What a nanobody needs to hold a helical face of McrB

What does this binder sit on? It covers a mostly helical face of its target, where aromatic rings and greasy patches lie among acidic and polar side chains. The target is 5-methylcytosine-specific restriction enzyme B (McrB), a bacterial protein that helps cut DNA carrying methylated cytosine; the sequence used here may be only one domain of it. The binder is a nanobody, a single antibody domain that touches its target mainly through three loops, CDR1, CDR2 and CDR3.

How far can the answers below be trusted? The structures are computed models, and every binding effect described here is a prediction, not a laboratory measurement.

Which two chains are involved? Residues are numbered sequentially along each chain as shown, not by an antibody scheme.

Target, McrB: MMNTADRSLAMIDYALRRRFSFFEMEPGFDSEGFIHYQKGLSNETLNELVNKVKDLNREISLDKSLGKGFCIGHSYFCGRDICTEEWLHAIVNYDILPMLSEYWFDDANKLQRWENILQGVFQ

Starting nanobody: EVQLQASGGGLVQAGGSLRLSCAASRSISSIYIMGWYRQAPGKQRELVASITMGGSTYYPDSVKGRFAISRDNAENTVYLQMNSLKPEDTAVYYCNTARSRRLQFWGQGTQVTVSS

Predicted starting complex, target first:
Amino acid sequence: MMNTADRSLAMIDYALRRRFSFFEMEPGFDSEGFIHYQKGLSNETLNELVNKVKDLNREISLDKSLGKGFCIGHSYFCGRDICTEEWLHAIVNYDILPMLSEYWFDDANKLQRWENILQGVFQ
Amino acid sequence: EVQLQASGGGLVQAGGSLRLSCAASRSISSIYIMGWYRQAPGKQRELVASITMGGSTYYPDSVKGRFAISRDNAENTVYLQMNSLKPEDTAVYYCNTARSRRLQFWGQGTQVTVSS
């Protein structure tokens, strides 16, 4: 069981993440702009990954210690003319999973489940 | 904060094998992902292998089936086993560790040269 000091540090980190995540959440995965961009890339791996991230955001939103401010923004997937598997792997491994390890540092089963789901996109 | 030292490079004939090692100056048990990258002269650095704390690995098609990454947290070391080497594998190989995109550490490279 994590002591009070550890939870206090985790809450400070969550507050910082909340500020940045909220700022990034205004446009979303279901916005016309992102959908048009995504269709332009025409990549099946990206499409599956976006669907899994939407499922992940649903779970984050319902987590009482997190909420909508901690959801994964669509901006991580923007800014490319060409979508490669290496780039998508990097988003998962260097952006998304590290955030989840902070969110669920005390829930190894949930972290492992989501690692399996996200890595499964790449088979 | 974490210093990485890559070693094990050298000259090898095509079809041969090499094993690269990357020793970390601190415990790597809390590091989320480890990777090996390579850079040939005049080319951009590219990922050749990565392994997560959970043991999931990734390889691009150019090396899949020929390279194998592993980590030994007790020895603070990550390895890259390179088999069936080709001249196009010639590059400086770098190891990398990351807790996040913003907190990454890079080792000095080790030269791998594959002769035909």
């Amino acid at each position: 069981m994590m002591n009070t000091a550890d939870r206090s540090l985790a809450m400070i980190d969550y507050a910082l993440r909340r500020r940045f995540s909220f700022f990034e959440m205004e446009p979303g995965f279901d916005s016309e702009g992102f959908i048009h961009y995504q269709k332009g890339l025409s990549n099946e791996t990206l499409n599956e990954l976006v669907n899994k991230v939407k499922d992940l955001n649903r779970e984050i939103s319902l987590d009482k210690s997190l909420g909508k401010g901690f959801c994964i923004g669509h901006s991580y997937f923007c800014g490319r003319d060409i979508c490669t598997e290496e780039w998508l792997h990097a988003i998962v491994n260097y952006d998304i999973l590290p955030m989840l390890s902070e969110y669920w540092f005390d829930d190894a089963n949930k972290l492992q489940r989501w690692e399996n789901i996200l890595q499964g996109v790449f088979q | 904060e974490v210093q990485l030292q890559a070693s094990g490079g050298g000259l090898v004939q095509a079809g041969g094998s090499l094993r690269l090692s990357c020793a970390a100056s601190r415990s790597i048990s809390s590091i989320y992902i480890m990777g090996w990258y390579r850079q040939a002269p005049g080319k951009q650095r590219e990922l050749v292998a990565s392994i997560t704390m959970g043991g999931s690995t990734y390889y691009p098609d150019s090396v899949k089936g020929r390279f194998a990454i592993s980590r030994d947290n007790a020895e603070n070391t990550v390895y890259l086993q390179m088999n069936s080497l080709k001249p196009e594998d010639t590059a400086v190989y770098y190891c990398n560790t990351a807790r996040s995109r913003r907190l990454q550490f890079w080792g000095q490279g080790t030269q791998v040269t594959v002769s035909s």

How does the starting design, the first baseline, hold on? In CDR1, the binder's Y32 packs on the target's L97 and P98 and hydrogen-bonds to E115, while I33 packs on N93 and Y94. In CDR2, T52 and S56 both hydrogen-bond to E115, S56 also packs on Q119, and Y58 packs on E85 and H89. In CDR3, A98 packs on Y94, and R101 forms a salt bridge with D95, packs on Y94 and D95, and hydrogen-bonds to the backbones of A90 and Y94. Two framework residues help: Y37 hydrogen-bonds to Y94, and the backbone of L47 to E86.

What if two CDR2 residues turn greasy and a CDR3 arginine becomes histidine, as in G54I + S56L + R99H? This candidate is predicted to bind more weakly than the baseline, which stays as it is. Before the change, S56 hydrogen-bonds to E115 and packs on Q119, while G54 only grazes Q112 and E115, and R99 grazes P98 and E102. The model places none of the new side chains reliably, so the contacts cannot say which mutation is costly.

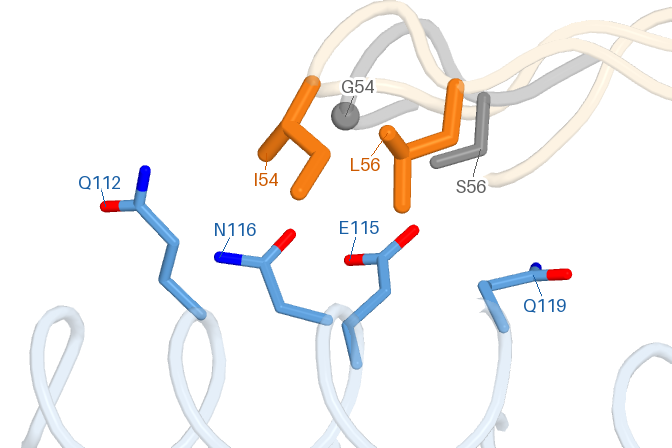
Close-up of S56L and G54I near the target's Q112, E115, N116 and Q119, with the old side chains gray, the new ones orange and the target's residues blue. These views use one predicted model apiece and draw its polar contacts as dashes; only those that persist from model to model count as bonds in the text.

What does S56F do, putting an aromatic ring at the same CDR2 position with nothing else altered? It is predicted to bind more tightly, and F56 is carried forward into the new baseline. The serine's hydrogen bond to E115 goes, but F56 packs on E115, N116 and Q119. Nearby, Y32 now packs on S101 and Y58 on E86. The likely reason is size: a broad ring covers more of this surface than a small serine can.

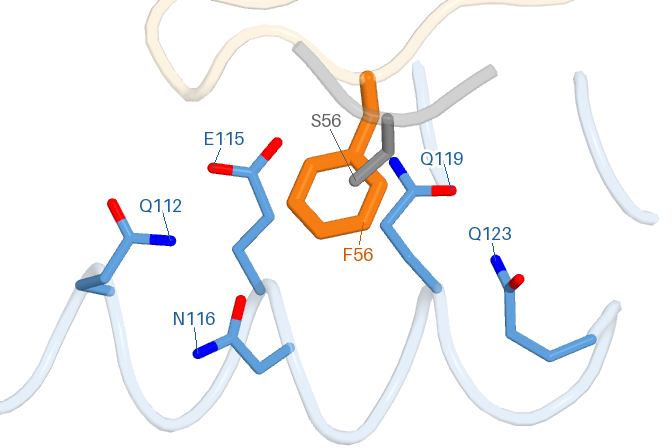
Close-up of S56F near the target's Q112, E115, N116, Q119 and Q123.

What follows from I33A + G54S + S100T, one mutation in each loop? The candidate scores far below the baseline, so nothing is carried forward. I33 had packed on N93 and Y94 from CDR1; G54 and S100 were making only slight contact, the first with Q112 and E115, the second with Y94 and P98. The replacements have no dependable placement in the model, and three changes made together cannot be told apart.

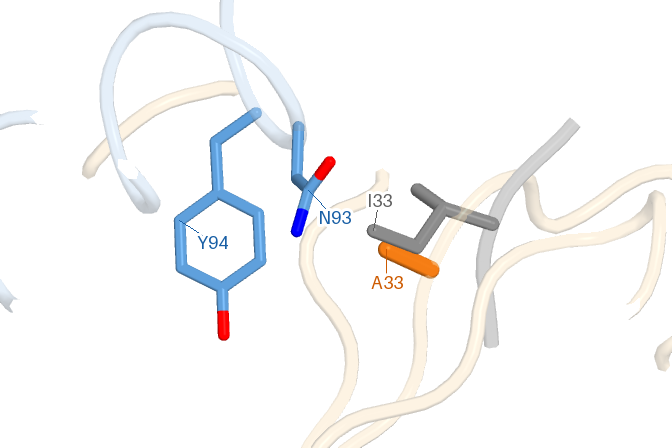
Close-up of I33A near the target's N93 and Y94.

And A98G, which strips the lone methyl group from a CDR3 alanine? By the score it is inferior, and A98 stays in the baseline. A98 packs on the target's Y94, whereas G98 keeps no lasting contact with the target. A plausible reading is that, in this pose, even one methyl group gives the tyrosine ring something useful to rest against.

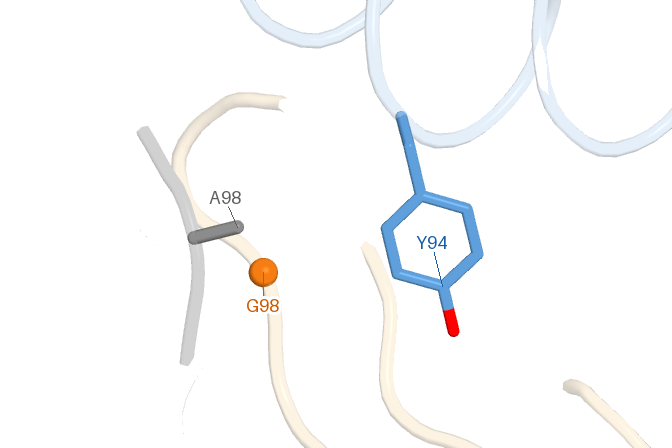
Close-up of A98G near the target's Y94.

What does I33A do by itself? It is predicted to diminish binding greatly, and the baseline keeps I33. The isoleucine packs on N93 and Y94; for the alanine, the model offers no pose worth reading. Alanine is much smaller, so lost packing in CDR1 is a reasonable inference, at least with the rest of the baseline as it stands.

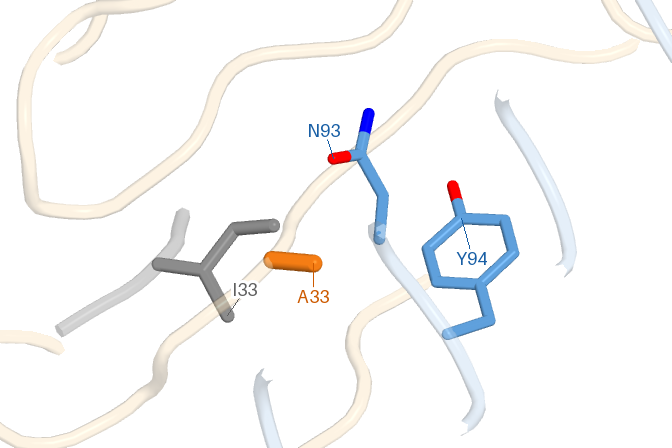
Close-up of I33A alone, near the target's N93 and Y94.

How does Y32F + Y58W + R101L fare, with aromatic swaps in CDR1 and CDR2 and a charged CDR3 residue made greasy? Its predicted binding is far weaker, and the baseline is unchanged. The binder settles differently on the target. Y32's packing on S101 gives way to F32 packing on L97, P98 and E115, and W58 still packs on E86 and H89, as Y58 did. L101 keeps the backbone hydrogen bond to Y94 and the packing on Y94 and D95, but not the arginine's salt bridge with D95. With three mutations and a moved pose, no single cause can be named.

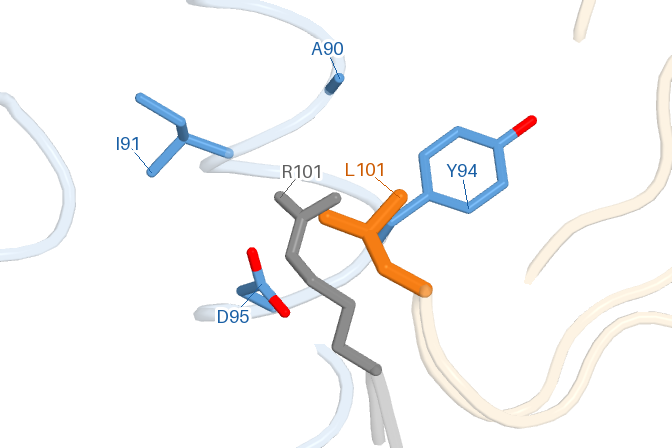
Close-up of R101L near the target's A90, I91, Y94 and D95.

Can extra bulk in CDR2 and an acid in CDR3 help, as in T52F + G54F + S100D? The candidate scores below the baseline, which is kept. T52 gives up its hydrogen bond to E115, and F52 packs on N93 and Q119 instead. F54 packs on L111, Q112 and E115, with a backbone hydrogen bond to E115, where G54 had only brushed Q112 and E115. D100 packs on P98. The pose shifts, however, and Y32 loses S101 while Y58 loses E86. New contacts do not guarantee a better prediction, and these three mutations cannot be separated.

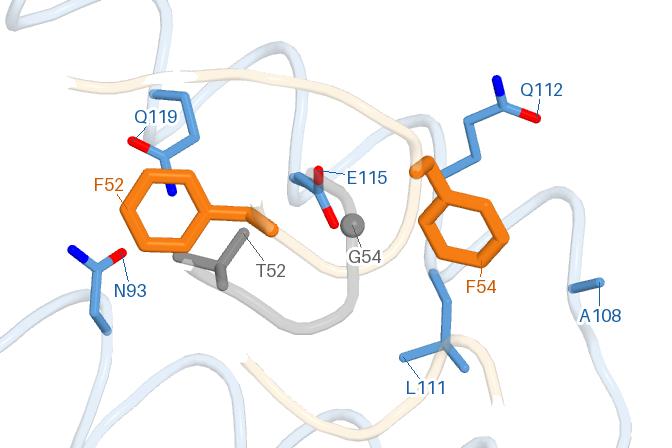
Close-up of G54F and T52F near the target's N93, A108, L111, Q112, E115 and Q119.

What about I33M, which trades one greasy CDR1 side chain for a longer, more flexible one? It is predicted to bind more weakly, so I33 remains. M33 packs on N93 and Y94 just as I33 did, and the one recorded loss is next door, where Y32 no longer packs on S101. That is a thin explanation; the contacts do not fully account for the drop.

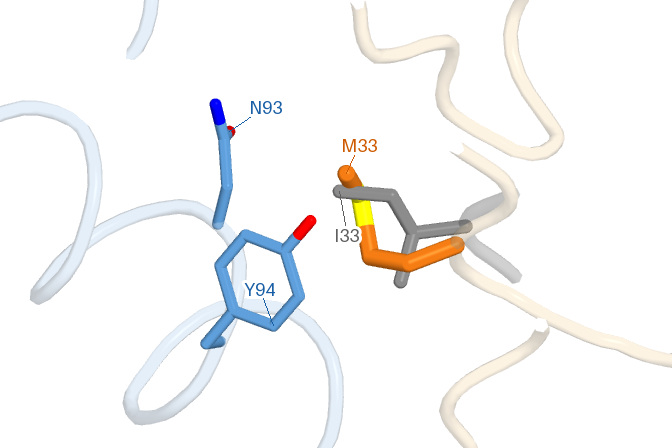
Close-up of I33M near the target's N93 and Y94.

What happens when CDR2 becomes more polar through M53H + F56H + Y58N? The candidate is far inferior by the score, and all three baseline residues stay. M53 had only skimmed L111, and H53 holds no stable contact. H56 packs on E115 and Q119 and hydrogen-bonds to N116, but no longer packs on N116 as F56 did. Y58 had packed on E86 and H89; N58 merely grazes H89. G54 gains a backbone hydrogen bond to E115. Lost aromatic surface may contribute, though the shares of the three mutations are unknown.

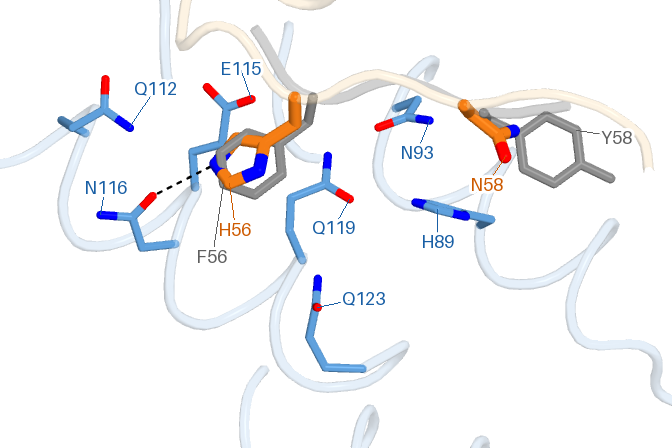
Close-up of F56H and Y58N near the target's H89, N93, Q112, E115, N116, Q119 and Q123.

Does R99V matter, given that this CDR3 arginine makes only light contact with P98 and E102? It is predicted to weaken binding greatly, and R99 is retained. V99 has no trustworthy placement, so the contacts leave the size of the effect unexplained. One possibility is charge: arginine is positive and E102 is acidic, while valine is neutral.

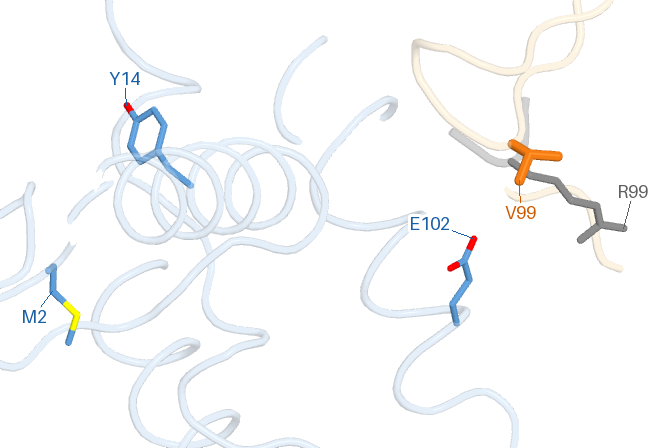
Close-up of R99V near the target's M2, Y14 and E102.

What if CDR1 and CDR3 are trimmed together, with I33A + A98G + R101A? This candidate is predicted to bind far more tightly, and A33, G98 and A101 join F56 in the new baseline. The binder shifts on its target. A33 still packs on N93 and Y94, while G98 only touches Y94 lightly. R101 gives up its salt bridge with D95, its packing on Y94 and D95 and its backbone bond to Y94; A101 instead packs on A90 and I91, with a backbone hydrogen bond to D95. Y37 trades its hydrogen bond to Y94 for packing on E86, L47 packs on H89, and Y58 swaps E86 for F122. Smaller side chains may let the two surfaces settle closer. I33A alone and A98G alone both scored lower, and R101A has not been tried alone, so the gain belongs to the combination.

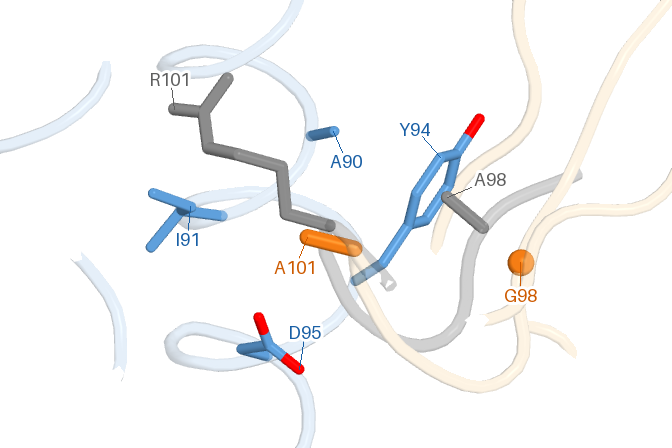
Close-up of R101A and A98G near the target's A90, I91, Y94 and D95, with the old binder laid onto the new pose.

In this new baseline, what does T52S do, removing just a methyl group in CDR2? It scores far below the baseline, and T52 stays. T52 makes only faint contact with L97 and E115, and S52 actually gains a hydrogen bond to E115. The losses are elsewhere: Y32 drops its packing on L97 and its hydrogen bond to E115, and N96 drops its backbone bond to Y94. Perhaps threonine's size helps keep its neighbors in place, but that is only an inference.

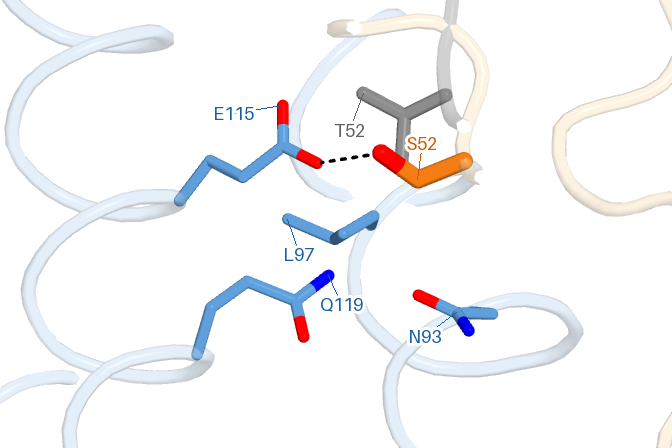
Close-up of T52S near the target's N93, L97, E115 and Q119.

What of N96D, which swaps a neutral amide in CDR3 for a negatively charged acid of similar size? Binding is predicted to be far weaker, and N96 is kept. N96 packs on Y94 and hydrogen-bonds to it through both backbone and side chain; D96 hardly meets that tyrosine. Y37 also loses E86, L47 loses H89 and Y58 loses F122. The neutral amide seems to suit this spot better than a charge.

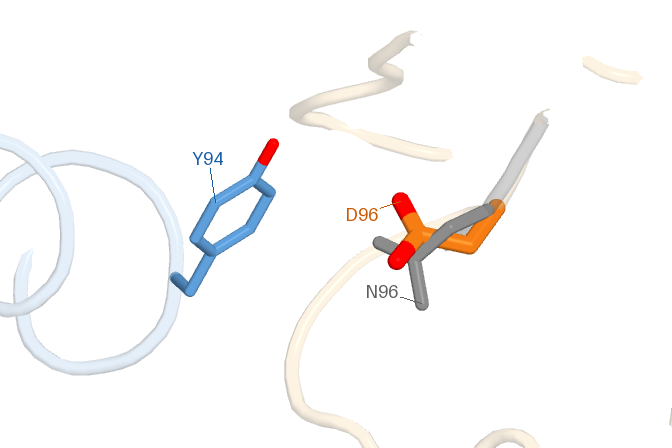
Close-up of N96D near the target's Y94, with the old binder laid onto the new pose.

What does F56S + G98A + A101R do, returning three positions to their original residues while A33 remains? The candidate is far inferior by the score, and the baseline stands. F56 had packed on E115, N116 and Q119, and A101 on A90 and I91 with its backbone bond to D95; G98 was only brushing Y94. None of the three restored residues is placed with confidence. The result again shows A33 faring poorly without its partners, but not which partner matters most.

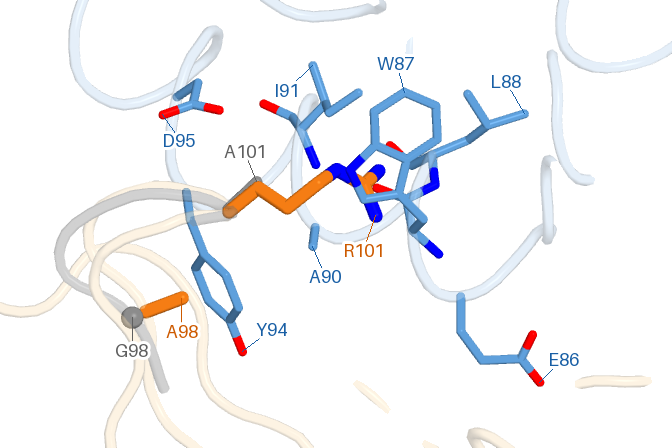
Close-up of A101R and G98A near the target's E86, W87, L88, A90, I91, Y94 and D95, with the variant laid onto the earlier design's pose.

Would larger or greasier side chains serve in all three loops, as in Y32L + F56W + A101L? Predicted binding falls a long way, and none of the mutations is adopted. The baseline's Y32 packs on L97, P98 and S101 and hydrogen-bonds to E115, a bond leucine's side chain cannot make. F56 and A101 hold the contacts already described. The new residues lack a reliable pose, so the blame cannot be divided.

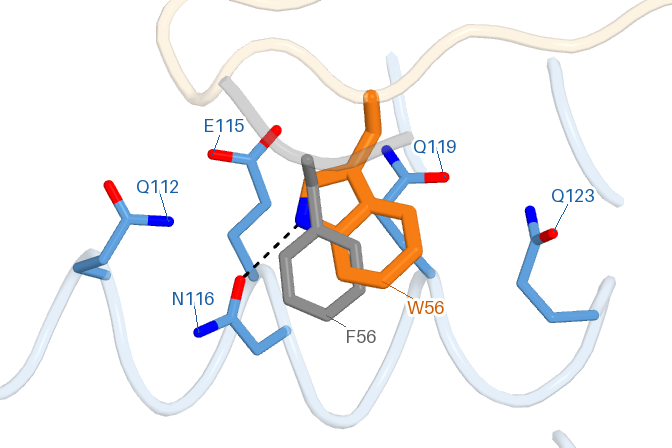
Close-up of F56W near the target's Q112, E115, N116, Q119 and Q123.

If a charge at position 96 is one test, what does an aromatic ring do there, in N96F? It is predicted to diminish binding severely, and N96 remains. The model gives F96 no firm position against Y94. Phenylalanine lacks the polar amide that lets asparagine's side chain hydrogen-bond to that tyrosine, which is a likely part of the loss.

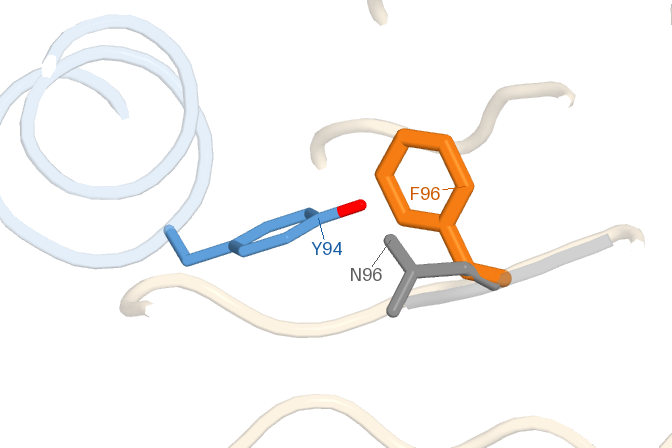
Close-up of N96F near the target's Y94, with the variant laid onto the earlier design's pose.

And R102F, which replaces a CDR3 arginine that reaches the target's backbone? This candidate scores far below the baseline, and R102 is retained. The arginine side chain hydrogen-bonds to the backbones of S75 and C78; F102 finds no stable partner, and N96 loses its backbone bond to Y94. Phenylalanine's side chain cannot form hydrogen bonds of that kind, which probably explains much of the drop.

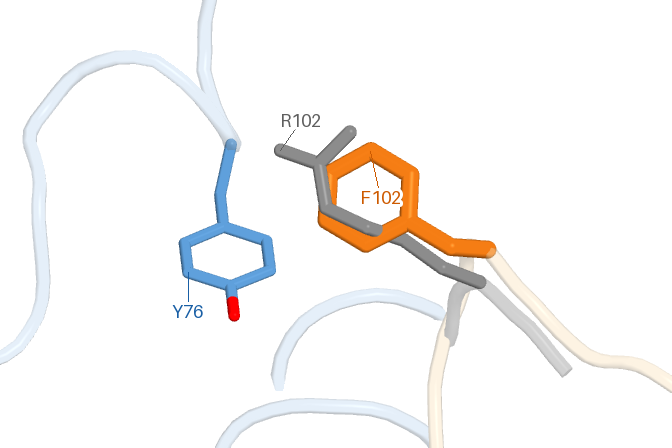
Close-up of R102F near the target's Y76, with the old binder laid onto the new pose.

Can S100Y turn a glancing CDR3 contact into a firm one? It is far inferior by the score, and S100 stays. S100 lightly touches Y94 and D95, yet Y100 has no lasting contact at all, and the binder shifts. G35 gains a backbone hydrogen bond to Y94, Y37 packs on Y94 and T52 on N93, but A33 loses N93, Y37 loses E86 and L47 loses H89. Tyrosine's bulk may be what disturbs the fit.

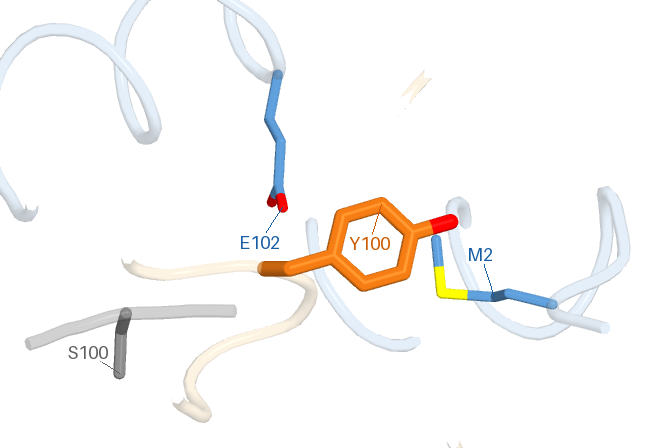
Close-up of S100Y near the target's M2 and E102, with the old binder laid onto the new pose.

Finally, what does Y58E do, placing an acid where a CDR2 tyrosine packs on H89 and F122? It is predicted to bind far more weakly, and Y58 is kept. E58 has no dependable pose. Glutamate offers no aromatic ring to set against F122, and its negative charge suits a greasy neighbor poorly, so the direction of the change is chemically reasonable.

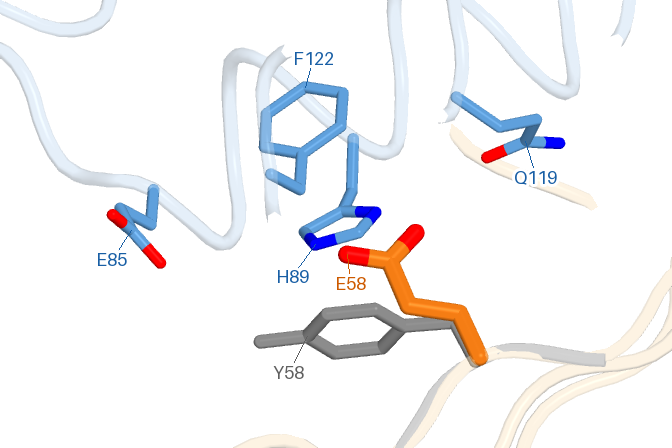
Close-up of Y58E near the target's E85, H89, Q119 and F122, with the variant laid onto the earlier design's pose.

Which design stands best overall? It is the starting nanobody with I33A + S56F + A98G + R101A, predicted to bind far more tightly than the start.

Best design: EVQLQASGGGLVQAGGSLRLSCAASRSISSIYAMGWYRQAPGKQRELVASITMGGFTYYPDSVKGRFAISRDNAENTVYLQMNSLKPEDTAVYYCNTGRSARLQFWGQGTQVTVSS

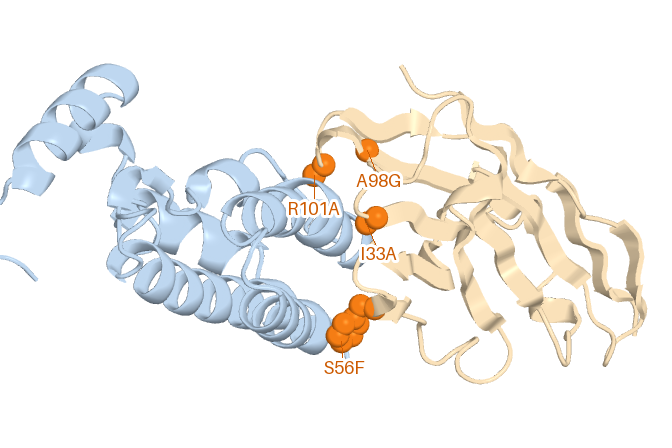
The whole final complex, with the target pale blue, the binder pale orange and the side chains that differ from the start shown as orange spheres.

What, then, does this target want from a binder? The predictions favor an aromatic ring at 56, where phenylalanine covers E115, N116 and Q119; it is the only replacement there tested alone, and leucine, histidine and tryptophan appeared only in weaker combinations. They favor tyrosine at 58, against H89 and F122, and tyrosine at 32, which packs on L97, P98 and S101 and hydrogen-bonds to E115, though position 32 was only ever changed alongside others.

What belongs around Y94? Asparagine at 96, whose neutral amide outscored both an acid and an aromatic ring, and arginine at 102, which holds the backbones of S75 and C78. Small residues at 33, 98 and 101 are favored as a set: alanine at 33 or glycine at 98 alone scored worse in the earlier baseline.

What is best avoided? The predictions speak against an acid at 58 or 96, tyrosine at 100, valine at 99 and even the slight trim from threonine to serine at 52. Position 54 stays open, since its glycine was changed only in combinations, all of them weaker. The broader lesson is to judge a mutation in its setting, because the same alanine at 33 goes with a large predicted loss in one baseline and a large predicted gain in company.